# Substitutions in an antibody Fv against a CopG domain protein

The target is the ribbon-helix-helix protein CopG domain-containing protein from Enterobacterales.

Target sequence: MGTSNDHLKFFRLRIDEDIIEKINREAQIKDGMKQDLISDVADWFATQRSKGEIPPRYFASRTCAEYEGIWVRKETAKRIEELAKTDGTNASRVLYTALARYVEKK

Starting Fv, numbered sequentially along each chain: VH: QVQLVQSGAEVKKPGASVKVSCKASGYTFTYPFMHWVRQAPGQGLEWMGRINANDGDTKYAPRLQDRVTMTRDTSTSTVYMELSSLRSEDTAVYYCARFIDGSRMSYWGQGTTVTVSS VL: DVVMTQSPLSLPVTLGQPASISCKSSQSLDDEILRAELHWFQQRPGQSPRRLIYKVFYRSSGVPDRFSGSGSGTDFTLKISRVEAEDVGVYYCMQSLQGPYTFGQGTRLEIK

Folding the sequences together gives this model.
């Protein structure tokens, strides 16, 4: 795990299985790493929030959803953490909402 | 700091095979894909395929898939590209590269010249 | 296969002047939500290629800010705001949306 994790930050959050399955499938189609796709989605969401294109309305994952370990780029994690602070929520909620809105728009 | 060091130049006859190595220093499991790209003299770049060095999964360009094999040795951080049934049009510089990732970094090997002549 | 078409194929430029290279793909490279999988590479004479721009817009480490990328869908552009002598070489666009990954034919940039 050494050098592979120096540029990544770990999040543990509940994510609905259908959302994570769609993310996994898209990463496979793109021949890419799941953490890069998730980071791209989080960056997209933060950008949409800064433009006012998406309201500061955050979703809670279902209580029956399983916990997922998610790695994102440290720069992305910092954007997500700052957005959570600005919008009065937590980083896991922001990340979950980003994934949910991305999958919804696809 | 990732460095990619390739094996030396090869001269081969038509019908032979060549196996080029690419040793990575500083290679990470986060970005395991190693690509092979070749360039014939005076020509552009042609993607040959890539290997996931962590699990050995490969994808090859359809034009080459019957003749190319990519393998890896995780203990030495080395990937290999083997091209069989060589033809004169396979004369090229062969590069290993790590250039598709979510980071701002990309790396190319120094290139390996393969000459196929009678 | 996604075909990448560059223009011009030869680009003579006066030092200090801007340069622009076009790349067109045979099918859209956009995810309508995320950034396109379109990248630019530079190959100086006698050297290995290096990546300049990834995902249309992002400069790789060590690339001067006189290089910029733009575009979406099927049409992409690399711009050099002020060409310097060290910019001589061949420029390639490449898509990585789907396999096989494909390069444009290259644009040879030369100083007049």
């Amino acid at each position: 795990m050494g050098t592979s994790n120096d540029h990544l930050k770990f999040f543990r959050l509940r994510i609905d299985e259908d959302i994570i399955e769609k993310i996994n499938r898209e990463a496979q189609i793109k021949d890419g790493m799941k953490q890069d796709l998730i980071s791209d989605v989080a960056d997209w969401f933060a950008t949409q929030r800064s433009k006012g294109e998406i309201p500061p309305r955050y979703f809670a994952s279902r209580t029956c959803a399983e916990y997922e370990g998610i790695w994102v780029r440290k720069e992305t994690a910092k954007r997500i953490e700052e957005l959570a602070k600005t919008d009065g929520t937590n980083a896991s909620r922001v990340l979950y909402t980003a994934l949910a809105r991305y999958v919804e728009k696809k | 700091q990732v460095q990619l060091v390739q094996s030396g130049a090869e001269v081969k006859k038509p019908g032979a095979s060549v196996k080029v190595s690419c040793k990575a220093s500083g290679y990470t499991f986060t970005y395991p894909f190693m690509h092979w790209v070749r360039q014939a003299p005076g020509q552009g770049l042609e993607w040959m395929g890539r290997i996931n060095a962590n699990d050995g999964d490969t994808k090859y360009a359809p034009r080459l898939q019957d003749r190319v094999t990519m393998t890896r040795d995780t203990s030495t951080s080395t990937v290999y590209m083997e091209l069989s049934s060589l033809r004169s049009e396979d004369t090229a510089v062969y590069y290993c590269a790590r250039f598709i990732d979510g980071s701002r970094m990309s790396y190319w090997g120094q290139g390996t010249t393969v000459t196929v002549s009678s | 296969d996604v075909v990448m078409t560059q223009s011009p194929l030869s680009l003579p430029v006066t030092l200090g002047q801007p340069a622009s290279i076009s790349c067109k793909s045979s099918q859209s490279l956009d995810d309508e939500i995320l950034r396109a999988e379109l990248h630019w590479f530079q190959q100086r004479p006698g050297q290995s290629p290096r990546r300049l721009i990834y995902k249309v817009f992002y400069r790789s480490s060590g690339v001067p800010d006189r290089f910029s990328g733009s575009g979406s869908g099927t049409d992409f552009t690399l711009k050099i705001s002020r060409v310097e002598a060290e910019d001589v070489g061949v420029y390639y666009c490449m898509q990585s949306l789907q396999g096989p990954y494909t390069f444009g034919q290259g644009t040879r940039l030369e100083i007049k």

All structures and outcomes here come from computation, not from experiment.

## VL G99K

VL Gly99, in CDR-L3, has no steady contact with the target. Relative to the starting Fv, would G99K be expected to raise or lower binding?

Raise it, most likely. Lys99 forms a salt bridge with target Asp31, while VH Lys59 loses its own. CDR-L3 may be the better place from which to reach that carboxylate. This variant becomes the parent sequence, the basis for further substitutions.

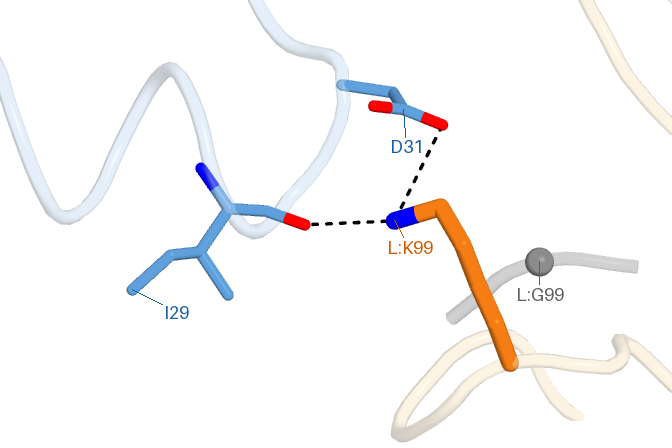
VL G99K is shown with the old residue in gray, the new one in orange, and target Ile29 and Asp31 in blue. Each close-up shows one of several predicted models, with close polar atoms joined by dashes; only those that persist from model to model count as bonds in the text.

## VH Y31N + I100M

VH Tyr31, in CDR-H1, rests against target Met33 and Asp36 and hydrogen-bonds to the latter. VH Ile100, in CDR-H3, makes no lasting contact. Is Y31N + I100M a gain, a loss or a wash?

A predicted gain, and both substitutions join the parent sequence. Asn31 stays against target Met33 and hydrogen-bonds to the backbone of target Asp31. Met100 grazes target Lys30 through Gly32, and VH His35 now meets target Asp31. A closer fit around this loop may explain the gain, though neither substitution is tested alone.

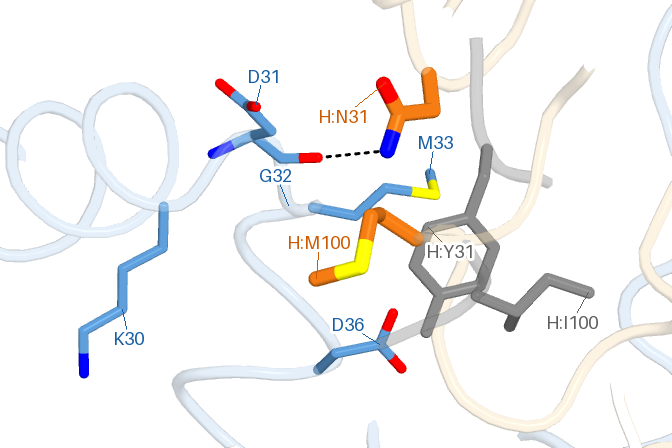
VH Y31N + I100M is shown with target Lys30, Asp31, Gly32, Met33 and Asp36.

## VH S103Y + VL R35P + VL E37L

VH Ser103, in CDR-H3, brushes target His7 and Arg73. In CDR-L1, VL Arg35 has no steady partner and VL Glu37 pairs with target Lys30. Which direction does binding move with tyrosine, proline and leucine in their respective places?

Upward, by prediction, and all three are carried forward. Tyr103 lies against target His7 and Pro35 against target Asp40, while VL Leu37 holds no contact. VL Glu32 and Lys55 gain salt bridges to target Lys106 and Asp36, respectively. Together these additions seem to outweigh the lost charge pair.

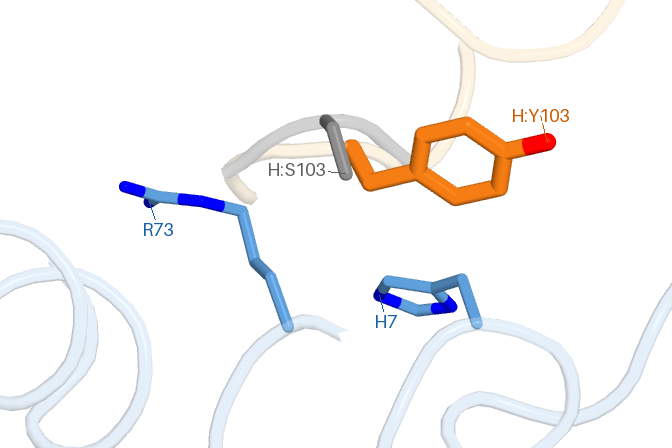
VH S103Y is shown with target His7 and Arg73.

## VH F33H + VH Y103W + VL L34W

VH Phe33, in CDR-H1, touches target Asp31, and VH Tyr103 touches target His7. VL Leu34, in CDR-L1, nestles among target Asp40, Val41 and Tyr102. Would a histidine and two tryptophans tighten or loosen the grip?

Loosen it greatly, the prediction says, so the parent sequence stands. His33 and Trp103 keep their predecessors' partners, but Trp34 loses its hold. Tryptophan may be too bulky for that helical surface, although the other substitutions could share the blame.

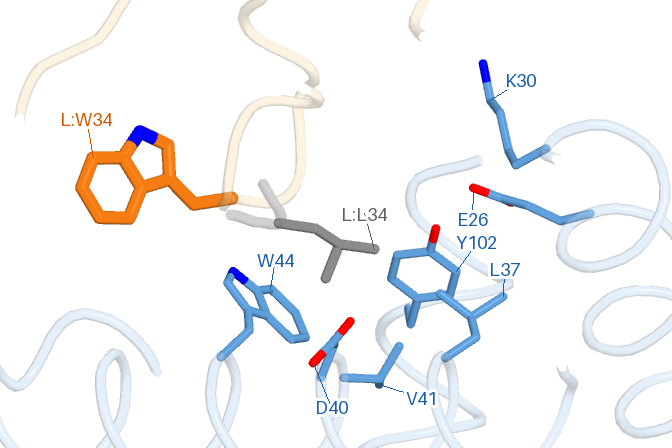
VL L34W is shown with target residues including Asp40, Val41, Trp44 and Tyr102.

## VH Y103G + VH Y107E + VL L34F

VH Tyr103 and VL Leu34 have the contacts just described, while VH Tyr107, in CDR-H3, has no steady ones. Would glycine at 103, glutamate at 107 and phenylalanine at 34 be expected to raise or lower binding?

Lower it, most likely. Phe34 keeps leucine's partners and adds target Leu37, but neither Gly103 nor Glu107 engages the target. VH Asn31 also loses its hydrogen bond. Lost packing and a more flexible CDR-H3 could contribute, but the effects cannot be separated.

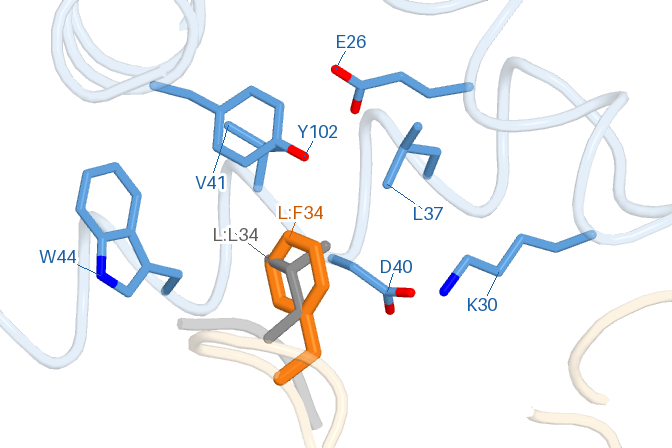
VL L34F is shown with target residues including Leu37, Asp40, Val41 and Tyr102.

## VH N52L + Y103L

VH Asn52, in CDR-H2, just reaches target Gln28, and VH Tyr103 leans on target His7. Is leucine at both positions a gain, a loss or a wash?

A computed loss. Neither leucine finds a steady partner, and the Fv shifts. VH Asn31 loses its hydrogen bond to the target Asp31 backbone, and VH His35 parts from the same residue. That disturbance may matter as much as either local change.

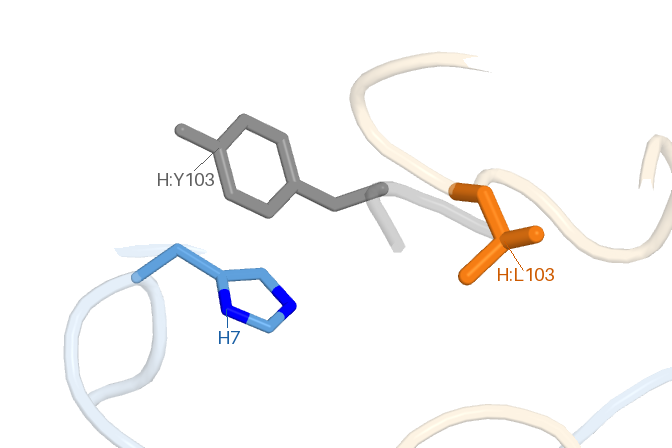
VH Y103L is shown with target His7.

## VH H35E + Y103W + Y107W

VH His35, in CDR-H1, sits against target Asp31, VH Tyr103 meets target His7, and VH Tyr107 is unengaged. Which direction does binding move with a glutamate and two tryptophans?

Downward, in the model. Trp103 still meets target His7, but Glu35 and Trp107 make no stable contact, and VH Arg50 loses its packing against target Asp31. Repulsion between Glu35 and that aspartate is plausible, though this trial does not isolate it.

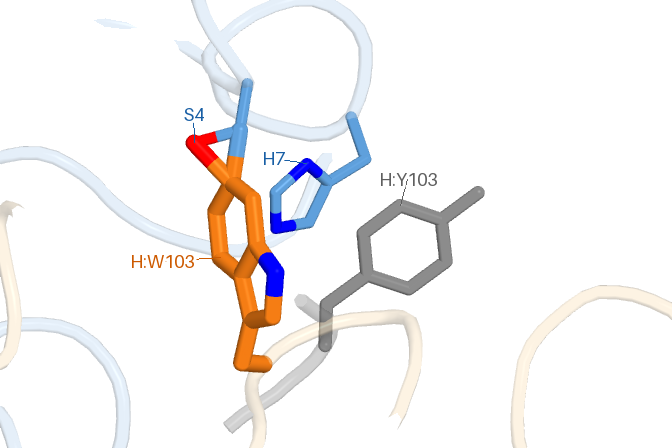
VH Y103W is shown with target Ser4 and His7.

## VH D101W + Y103L

In CDR-H3, VH Asp101 skims target Met33 while VH Tyr103 rests on target His7. Would D101W + Y103L tighten or loosen the grip?

Neither, by prediction, so the parent sequence stays. Trp101 covers target Lys30, Gly32 and Asp36 and hydrogen-bonds to the last, while Leu103 only brushes target Met33. VL Asp31 and Glu32 lose salt bridges, which may cancel what the tryptophan adds.

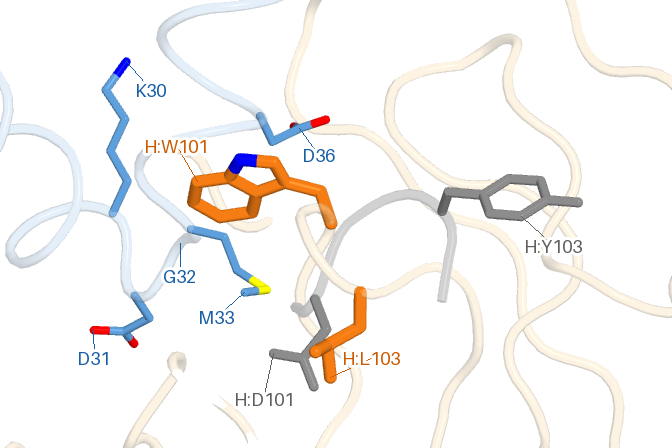
VH D101W + Y103L is shown with target Lys30 through Met33 and Asp36, with the old binder laid onto the new pose.

## VL D31G

VL Asp31, in CDR-L1, forms a salt bridge with target Lys30 but also lies near target Glu26. Would glycine be expected to raise or lower binding?

Neither; it would likely leave binding about unchanged. Gly31 has no steady contact. Removing the carboxylate takes away an attraction and a repulsion together, and these may roughly balance.

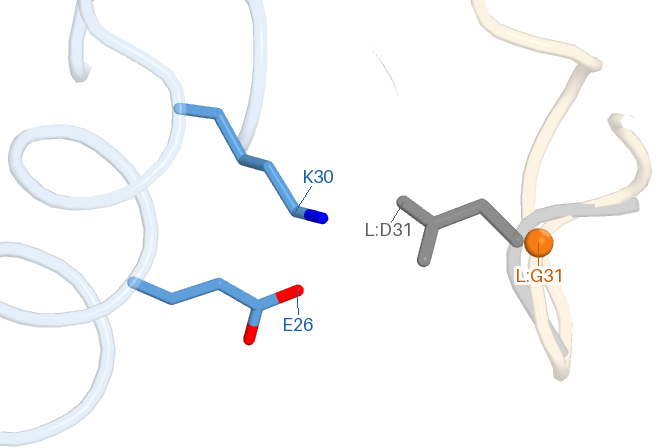
VL D31G is shown with target Glu26 and Lys30.

## VH R50Y

VH Arg50, in CDR-H2, presses against target Asp31 and forms a salt bridge with it. Is R50Y a gain, a loss or a wash?

A large predicted loss. Tyr50 touches the aspartate and hydrogen-bonds to it, but the salt bridge is gone, as is the contact from VH His35. A neutral hydroxyl appears to be a poor replacement for arginine's charged group here.

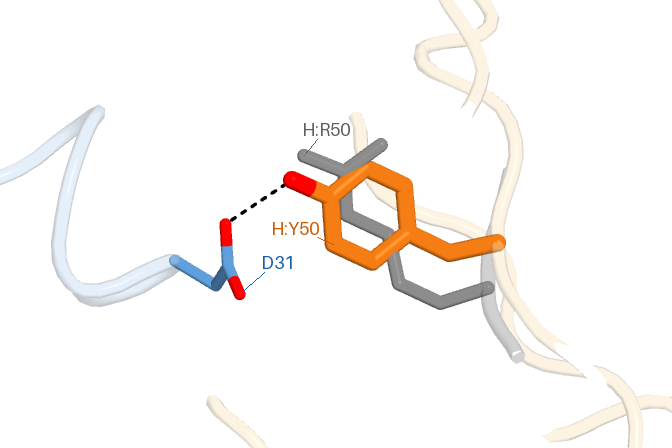
VH R50Y is shown with target Asp31.

## VH Y107L

VH Tyr107, at the end of CDR-H3, has no regular partner on the target. Which direction does binding move with leucine?

Nowhere much; the prediction stays flat. Leu107 is equally unengaged, which suggests that this position contributes little directly.

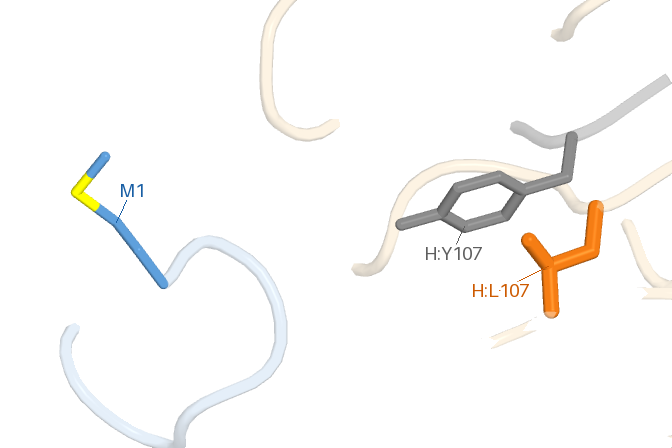
VH Y107L is shown with target Met1.

## VH F33N

VH Phe33 lies against target Asp31. Would a small, polar asparagine tighten or loosen the grip?

Loosen it, as modelled. Asn33 hydrogen-bonds to the aspartate, but VH His35 and Arg50 both lose their packing against it. The ring probably helps shape this site in a way that an added hydrogen bond cannot replace.

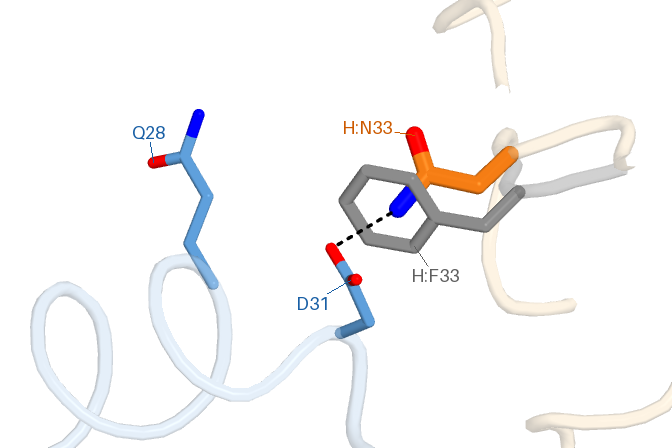
VH F33N is shown with target Gln28 and Asp31.

## VH R50K + VL P35S + VL K55R

VH Arg50 pairs with target Asp31, and VL Pro35 touches target Asp40. VL Lys55, in CDR-L2, bridges target Asp36 and Asp40, close to target Arg73. Would these charge-preserving substitutions be expected to raise or lower binding?

Lower it sharply, most likely. The Fv cannot be placed reliably on the target, so no contacts explain the result. Side-chain geometry or proline's rigidity may matter, but no single cause can be assigned.

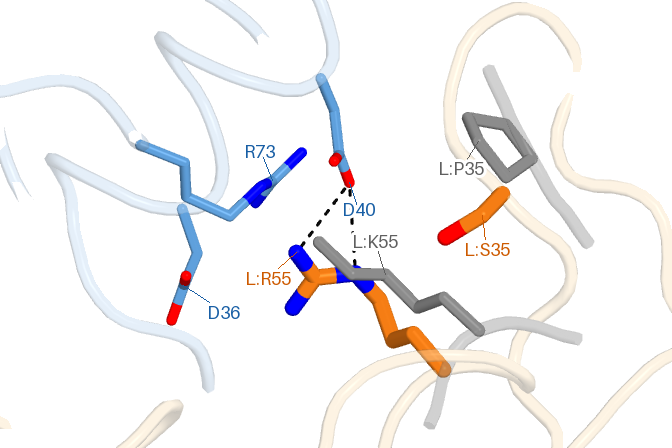
VL K55R + P35S is shown with target Asp36, Asp40 and Arg73.

## VH Y103R

In the parent sequence, VH Tyr103 rests on target His7. Is arginine here a gain, a loss or a wash?

A predicted wash. The Fv shifts, and Arg103 forms salt bridges with target Asp40 and Asp43 while lying against the like-charged target Arg73. VL Lys55 loses its bridge to target Asp36. The new attractions seem to be offset by these costs.

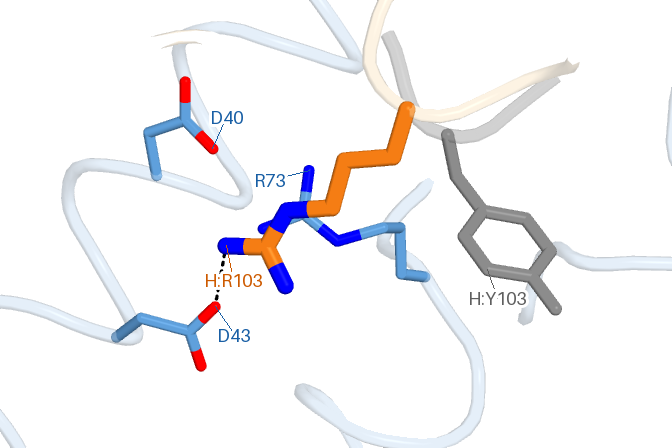
VH Y103R is shown with target Asp40, Asp43 and Arg73, with the old binder laid onto the new pose.

## VH H35Q

VH His35 borders target Asp31. Which direction does binding move with glutamine?

It stays about level in the computation. VH Gln35 hydrogen-bonds to the aspartate, apparently an even trade for histidine's packing. Unlike the glutamate tried earlier, it brings no negative charge to the site.

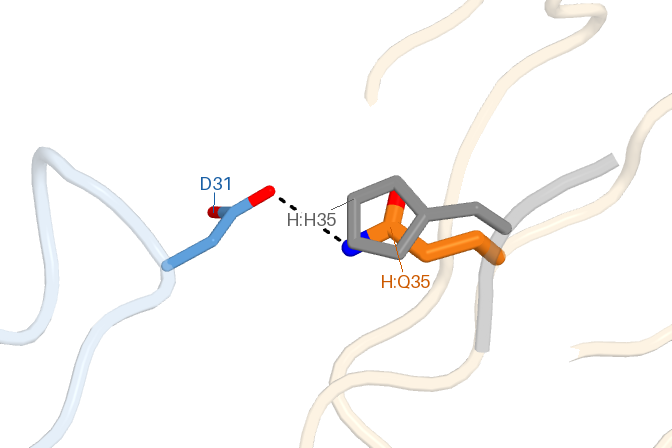
VH H35Q is shown with target Asp31.

## VL K99R + Y101N

In CDR-L3, VL Lys99 pairs with target Asp31 and hydrogen-bonds to the backbone of target Ile29. VL Tyr101 hydrogen-bonds to the same aspartate. Would K99R + Y101N tighten or loosen the grip?

Neither is expected. Arg99 reproduces both of lysine's interactions, while Asn101 falls out of contact. Keeping the positive charge may be enough, although the two substitutions could mask each other's effects.

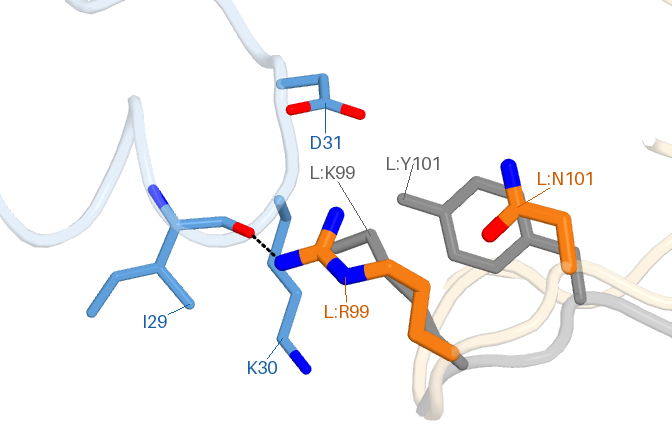
VL K99R + Y101N is shown with target Ile29, Lys30 and Asp31.

## VH G102Y

VH Gly102, in CDR-H3, makes only glancing contact with target Met33 and Asp36. Relative to the parent sequence, would tyrosine be expected to raise or lower binding?

Raise it, most likely, and the substitution is kept. The Fv shifts, and VH Tyr102 settles against target Asp36. Neighboring VH Tyr103 gains packing against target Leu8 and Asp36 and a hydrogen bond to the latter. This broader contact seems to outweigh the salt bridges lost from CDR-L1 to target Lys30 and Lys106.

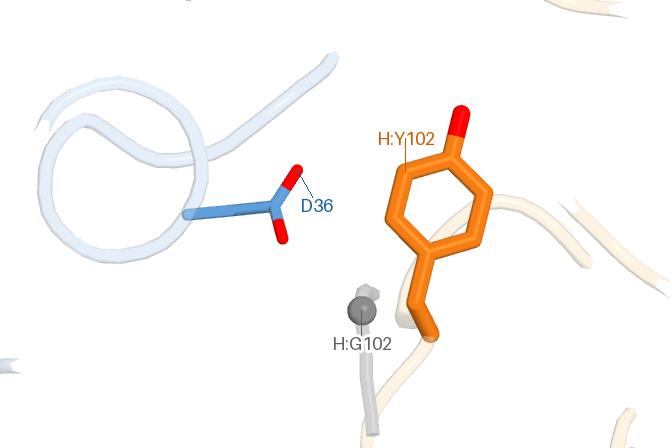
VH G102Y is shown with target Asp36.

## What the predictions favor for this target

The best design combines VH Y31N + I100M + G102Y + S103Y with VL R35P + E37L + G99K. It ranks far above the starting Fv, and its interface is predicted with confidence.

Its sequence: VH: QVQLVQSGAEVKKPGASVKVSCKASGYTFTNPFMHWVRQAPGQGLEWMGRINANDGDTKYAPRLQDRVTMTRDTSTSTVYMELSSLRSEDTAVYYCARFMDYYRMSYWGQGTTVTVSS VL: DVVMTQSPLSLPVTLGQPASISCKSSQSLDDEILPALLHWFQQRPGQSPRRLIYKVFYRSSGVPDRFSGSGSGTDFTLKISRVEAEDVGVYYCMQSLQKPYTFGQGTRLEIK

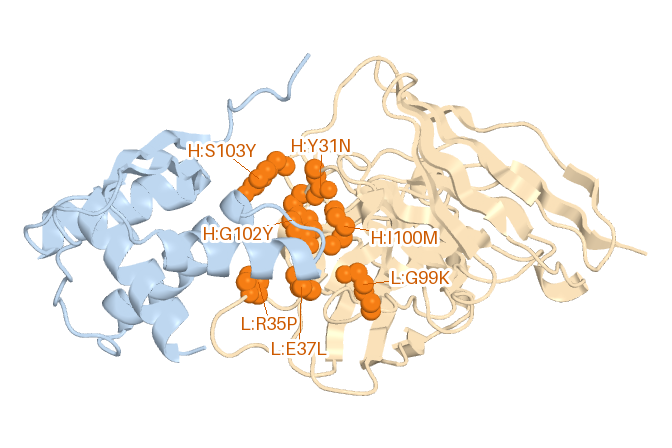
The whole final complex is shown with the target in pale blue, the binder in pale orange, and side chains that differ from the start as orange spheres.

Above all, the predictions favor surrounding target Asp31 with positive charge and close packing. Single substitutions support arginine at VH 50, phenylalanine at VH 33 and lysine at VL 99, where arginine also appears acceptable. VH 35 takes histidine or glutamine, and VH Asn31, VH Met100 and VL Tyr101 complete the site.

Along the target helix that bears Asp36 and Asp40, the favored design places tyrosines at VH 102 and 103, lysine at VL 55 and proline at VL 35. Hydrophobic VL Ile33 and Leu34 together cover target Leu37, Trp44 and Tyr102. Of these choices, only VH Tyr102 is shown to help on its own.

The predictions argue against trading the VH Arg50 salt bridge or the VH Phe33 ring for a hydrogen bond. Combined trials caution, less firmly, against an acid at VH 35, a large aromatic at VL 34, and assuming that lysine and arginine are always interchangeable. New contacts tend to bring little predicted benefit when they merely displace existing ones.